# Designing a minibinder for a Streptomyces carboxymuconolactone decarboxylase family protein

Target sequence: MRTVTTSGFAYGEVWPRPGLSPRDRSIATIAALVTLSCTEELRLHKLRGLANGLTKAELGEILPQLAPYVGFPLVVSTATKIADLLEPADTDAT

Starting binder sequence: EPAAMRAQISRIFRKNNPSETLKIFRKLKRQFRFLERAGGFSETFLREFKEFLRLFREELRARA

Computed backbone of the complex, before any changes:
């Protein structure tokens, strides 16, 4: 079995693929990270999603989109964890 | 969606005894107040969460 690092496979082979835009790949990635409660990676991929063309408003829609499917308790628990990591002025930093 | 929220609530009641269910509800209320004050979350998310809590409270009353 060949071992591939997650960063090498994801960034070298998956993200450059043409079949899904970087924007849409970010949405899918963020949704998975919310579901898994991976708060450290969520902070990184929030920034990456913005760089890939998502707006802050669009990022804010991911949580309500997921709640019917993964459940409010899980989504809320993740939101609570990332709220502790947000800057006080995380509204408009451009 | 109200139907999806009610299904989630019913699942909580099925998996937990009344004491545990009340603890879950109280925890969710505390989390709502925290997220509301923290800011940075969409009005859509907070509105849907508030509706979820309202439906959860209704179910608690119905089973009292």
């Amino acid at each position: 079995m060949r071992t591939v690092t997650t960063s090498g496979f994801a960034y070298g082979e998956v993200w450059p693929r043409p079949g899904l835009s970087p924007r849409d790949r970010s949405i899918a990635t963020i949704a998975a990270l919310v579901t898994l409660s991976c708060t450290e990676e969520l902070r990184l991929h929030k920034l990456r999603g913005l760089a890939n063309g998502l707006t802050k408003a669009e990022l804010g829609e991911i949580l309500p989109q997921l709640a019917p499917y993964v459940g409010f308790p899980l989504v809320v628990s993740t939101a609570t964890k990332i709220a502790d990591l947000l800057e006080p002025a995380d509204t408009d930093a451009t | 969606e109200p139907a999806a929220m009610r299904a989630q609530i019913s699942r909580i009641f099925r998996k937990n005894n009344p004491s545990e269910t009340l603890k879950i509800f109280r925890k969710l209320k505390r989390q709502f107040r925290f997220l509301e004050r923290a800011g940075g979350f969409s009005e859509t998310f907070l509105r849907e969460f508030k509706e979820f809590l309202r439906l959860f409270r209704e179910e608690l009353r119905a089973r009292a």

Every structure and binding effect described here is a computer prediction, not a measurement.

## Candidate 1

Q: What happens when the binder takes L to I at position 28, L to F at position 35 and F to Y at position 49?

A: Predicted binding is sharply reduced. Originally, L28 and L35 in helix 2 cover target P73, V76 and A79, while F49 in helix 3 meets target F72 and V76. The candidate has no reliable bound structure, so crowding by the new ring or hydroxyl is only a guess.

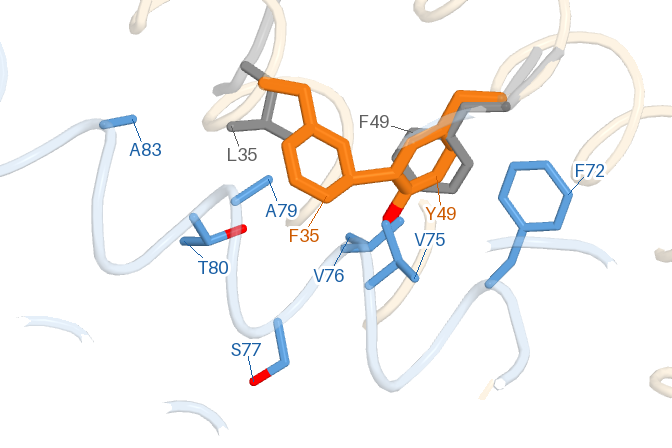
L to F at position 35 and F to Y at position 49, overlaid on the earlier pose, with old side chains gray, new ones orange and target residues, including F72, V76 and A79, blue. The close-ups each come from a single predicted structure, whose polar contacts are dashed; the description keeps to bonds found in a majority of the models.

## Candidate 2

Q: What about F to L at position 45 and F to V at position 49, both in helix 3?

A: This candidate ranks higher and becomes the working design. L45 keeps target L63 and P64 but gives up V75, and V49 still reaches target F72 and V76. Binder F52 takes over target P73 from binder L28. Smaller hydrophobic side chains may let the helix settle more comfortably.

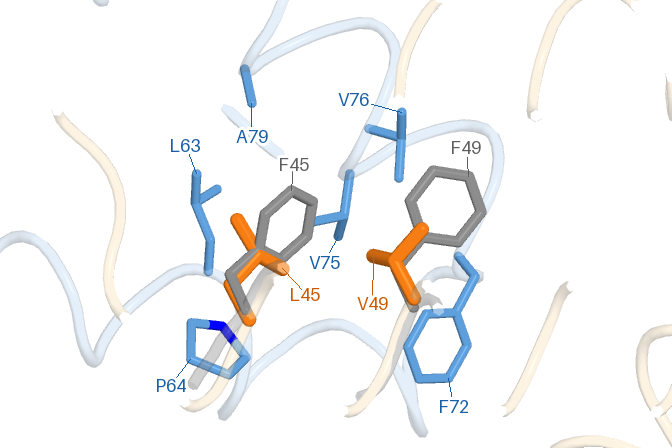
F to L at position 45 and F to V at position 49, with target L63, P64, F72 and V76.

## Candidate 3

Q: How do M to Y at position 5, L to M at position 28, F to W at position 41 and E to F at position 48 fare?

A: Predicted binding is essentially unchanged, and the working design stays. Y5 keeps target F72, and F48 adds target P64. M28 trades target V76 for F72 and P73, the loop residue W41 trades target A83 for I82, and binder F52 loses target P73. These hydrophobic exchanges may roughly cancel.

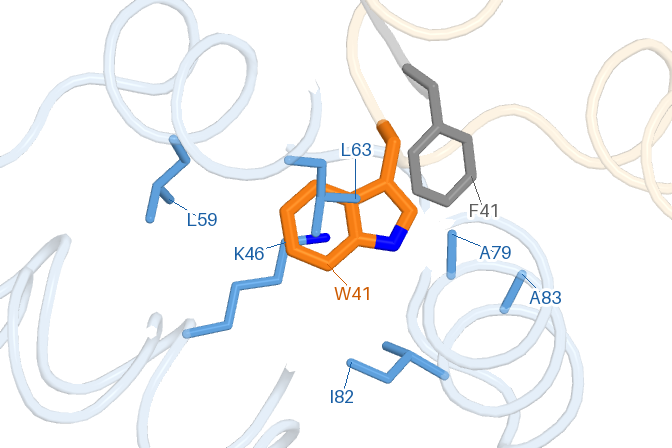
F to W at position 41, with target L63, A79, I82 and A83.

## Candidate 4

Q: What follows from L to I at position 28, L to T at position 45 and E to L at position 48?

A: The calculation disfavors them. I28 adds target P73 and L48 adds target P64, while T45 leaves target L63 and hydrogen bonds to the backbone of G60. That bond may be poor compensation for putting a small polar residue on a hydrophobic patch.

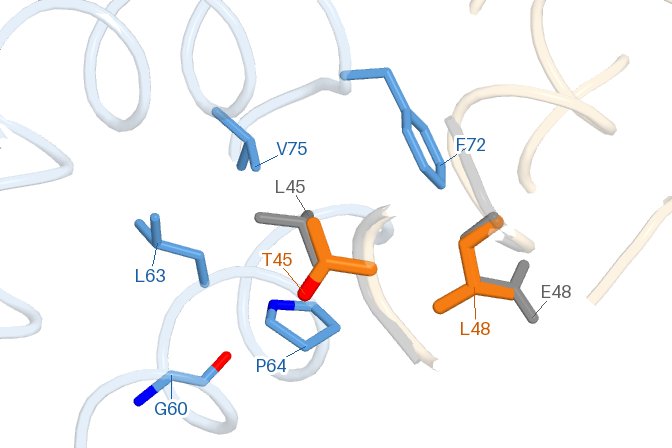
L to T at position 45 and E to L at position 48, with target G60, L63, P64 and F72.

## Candidate 5

Q: What do Q to G at position 8 and F to L at position 41 do?

A: They are predicted to destabilize the complex severely. From helix 1, Q8 hydrogen bonds to the target backbone at A67, P68 and F72, whereas glycine makes no lasting contact. L41 leaves target L63, A79 and A83 for L86, and the binder shifts. Losing the polar anchor is a likely cause, and glycine may also loosen the helix.

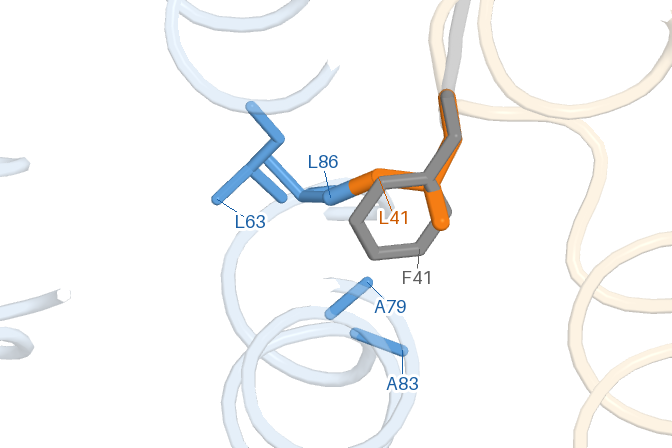
F to L at position 41, with target L63, A79, A83 and L86.

## Candidate 6

Q: How about E to S at position 1, A to V at position 4 and E to L at position 48?

A: Predicted binding is improved, and all three enter the working design. Position 1 remains off the interface, but V4 in helix 1 reaches target P68, which alanine in the previous working design does not hold. L48 lies against target F72, as glutamate does. Leucine plausibly suits that ring better, although it also appears in the lower-ranked candidate 4.

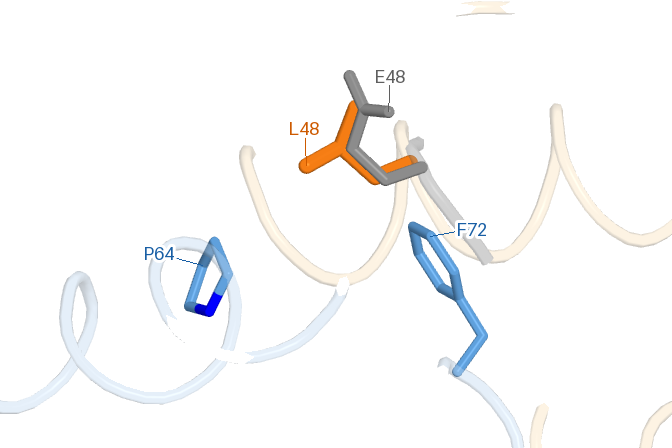
E to L at position 48, with target P64 and F72.

## Candidate 7

Q: What comes of S to A at position 19 and K to E at position 29?

A: The candidate ranks about the same and is not kept. Neither helix 2 position engages the target before or after, which may explain why even a charge reversal is tolerated. Binder V49 loses target F72 at no evident cost.

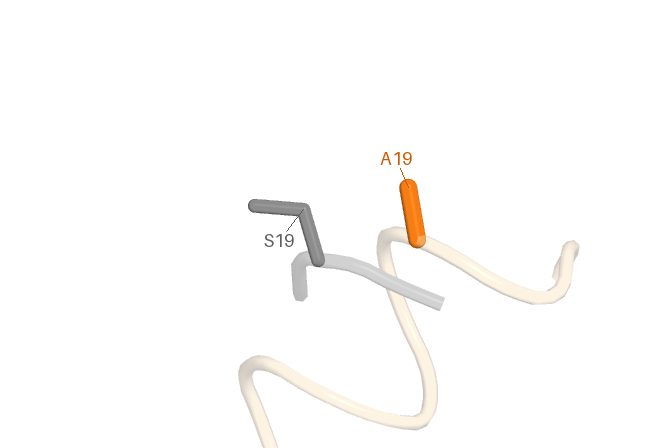
S to A at position 19, with no target residue near enough to show.

## Candidate 8

Q: What if we combine L to K at position 28, A to V at position 38, T to P at position 44 and L to M at position 45?

A: The combination is predicted to impair binding. K28 gains hydrogen bonds to target P73 and S77, and V38 reaches target E87. However, P44 loses target P64, M45 swaps target L63 for F72, and binder Q8 and S42 lose their bonds to the target backbone at P68 and G60, respectively. Proline may disturb how helix 3 sits.

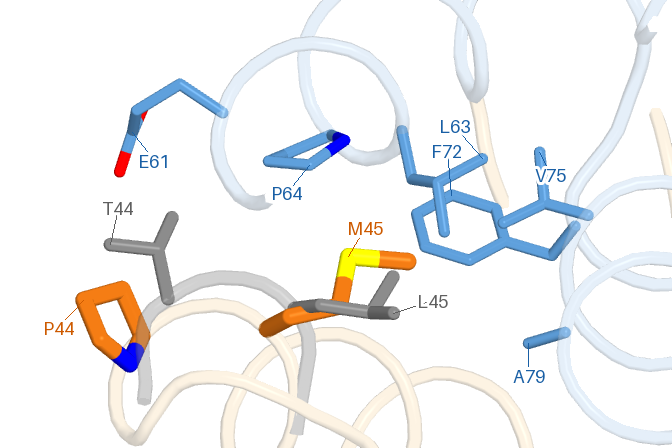
L to M at position 45 and T to P at position 44, with target L63, P64 and F72.

## Candidate 9

Q: Where do I to F at position 12, L to V at position 35, A to H at position 38 and L to W at position 45 lead?

A: The candidate ranks far lower. F12 meets target P73 more fully, V35 adds target T80, and H38 grazes target E87. W45 leaves target L63 and spreads over P64, A67, F72 and V75. Its bulk may displace its binder neighbors, since S42 loses its bond to target G60 and T44 loses target P64.

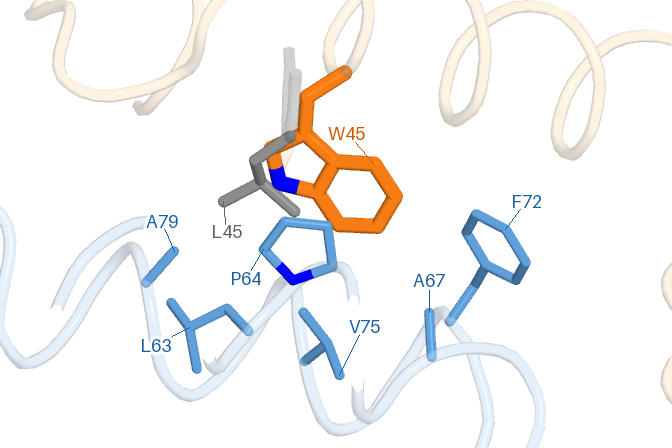
L to W at position 45, with target L63, P64, A67, F72 and V75.

## Candidate 10

Q: What is the effect of R to S at position 11, S to A at position 19, F to V at position 41 and E to Q at position 51?

A: The calculation favors this set, which becomes the working design. Positions 11, 19 and 51 stay clear of the target. Where F41 rests on target A79 and A83, V41 only brushes A79, while binder L45 gains target V75. A smaller loop residue may give helix 3 room, but the contacts do not clearly explain the gain.

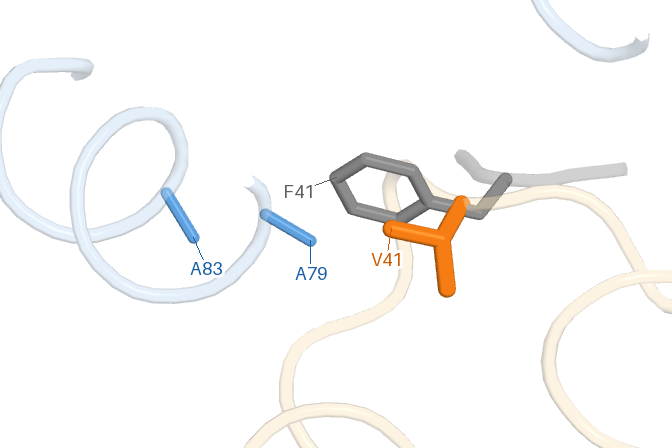
F to V at position 41, with target A79 and A83.

## Candidate 11

Q: How does the binder respond to Q to K at position 8, L to P at position 35 and V to K at position 41?

A: Predicted binding is greatly reduced. No dependable placement emerges, so the new contacts are unknown. Lysine probably cannot reproduce the bonds between glutamine's amide and the target backbone. Near target A79, proline may distort helix 2, and K41 brings charge to a nonpolar spot.

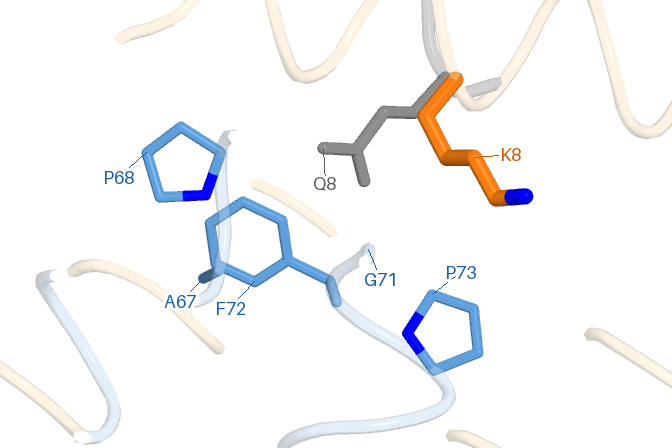
Q to K at position 8, overlaid on the earlier pose, with target A67, P68, G71 and F72.

## Candidate 12

Q: What about L to H at position 28, Q to E at position 31, A to G at position 38 and F to Y at position 52?

A: This version ranks lower. H28 moves from target V76 to P73, E31 keeps target V76 and adds T80, and G38 loses a faint contact with target A89. Y52 holds target F72 but releases P73. Added polarity may be a poor match for this hydrophobic ridge.

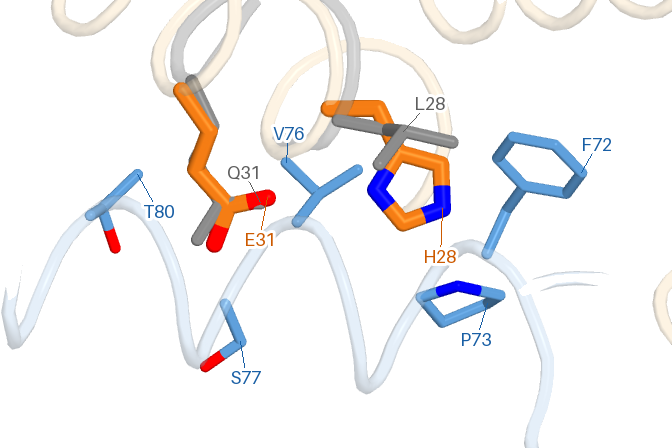
Q to E at position 31 and L to H at position 28, with target P73, V76 and T80.

## Candidate 13

Q: How do M to I at position 5, I to R at position 24 and L to M at position 48 play out?

A: They leave predicted binding about unchanged and are not carried forward. I5 and M48 both retain target F72, M48 adds target P64, and position 24 remains out of contact. The rim around target F72 seems to accept several hydrophobic shapes.

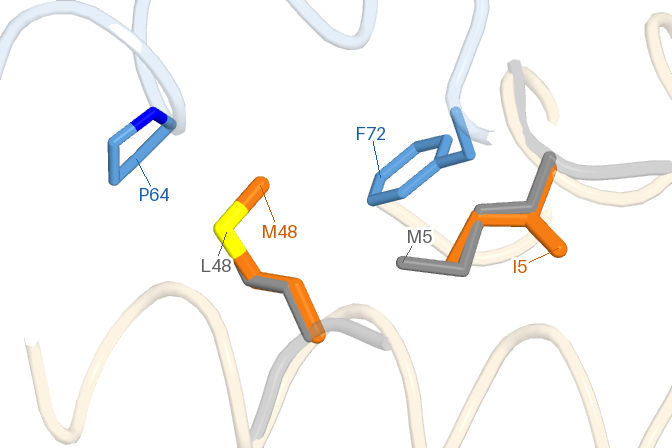
L to M at position 48 and M to I at position 5, with target P64 and F72.

## Candidate 14

Q: What results from S to P at position 10, N to S at position 17 and V to L at position 49?

A: The calculation strongly disfavors the candidate. Contacts say little about why: positions 10 and 17 stay off the target, L49 keeps target F72 and V76, and binder L28 gains target P73. Proline may break helix 1, or leucine may be too large at position 49.

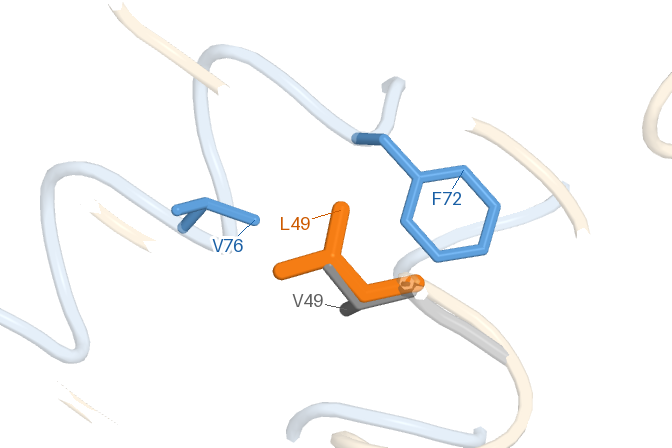
V to L at position 49, with target F72 and V76.

## Candidate 15

Q: What do Q to Y at position 31, F to S at position 34 and S to L at position 42 bring?

A: They are predicted to impair binding severely. In the working design, Q31 lies on target V76, F34 covers target T80 and A83, and the loop residue S42 bonds to the backbone of target G60. The candidate cannot be placed with confidence, perhaps because it removes both a broad ring and a hydrogen-bonding hydroxyl.

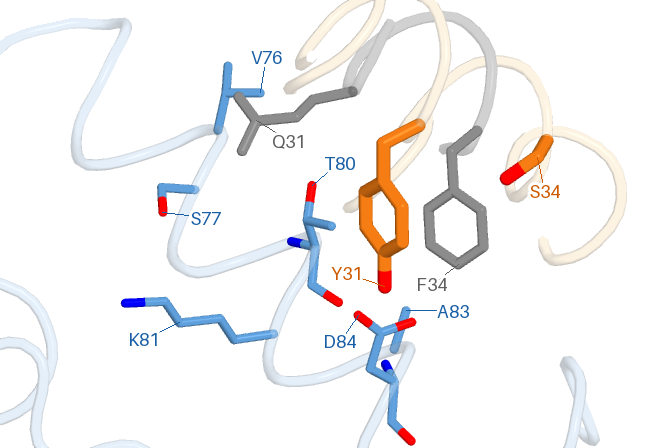
Q to Y at position 31 and F to S at position 34, overlaid on the earlier pose, with target V76, T80 and A83.

## Candidate 16

Q: What happens with L to V at position 35, G to V at position 39 and V to F at position 49?

A: The result ranks much lower. V35 adds target T80, V39 reaches target P88, and F49 keeps target F72 and V76, while binder L28 slides from target V76 to P73. The restored ring may crowd the interface, and valine may resist a loop shape that glycine allows.

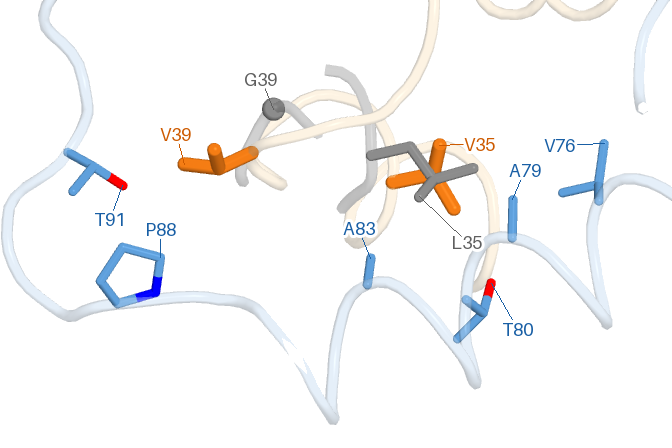
L to V at position 35 and G to V at position 39, with target A79, T80 and P88.

## What this target wants

The best design is candidate 10, which also carries the mutations of candidates 2 and 6. It ranks far higher than the start, and its interface is predicted with confidence.

Final sequence: SPAVMRAQISSIFRKNNPAETLKIFRKLKRQFRFLERAGGVSETLLRLVKQFLRLFREELRARA

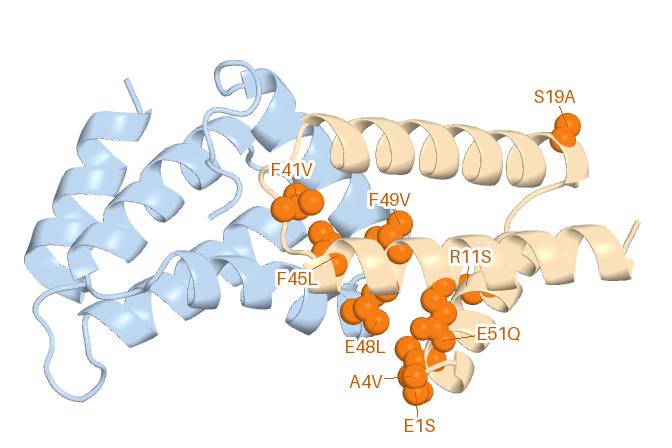
The final complex, with the target pale blue, the binder pale orange and side chains that differ from the start as orange spheres.

Mutations always come in groups here, so preferences at single positions are inferences. The predictions favor hydrophobic cover for target F72, P73 and V76, supplied by binder M5, L28, L48, V49 and F52, with Q31 alongside. Positions 5 and 48 tolerate varied hydrophobic side chains. Position 49 does best with a compact valine, and position 45 with leucine against target L63, P64 and V75.

At the edges, the predictions favor binder V4 on target P68, binder T44 on target P64, and binder F34 and L35 over target A79, T80 and A83. Position 41 needs no large ring. Two polar residues, binder Q8 and S42, appear to anchor the complex by hydrogen bonding to the target backbone.

The calculation disfavors candidates that replace those anchors, enlarge positions 45 or 49, put polar residues at 28 or 45, or introduce proline into the helices. Extra contacts alone do not reliably improve predicted binding.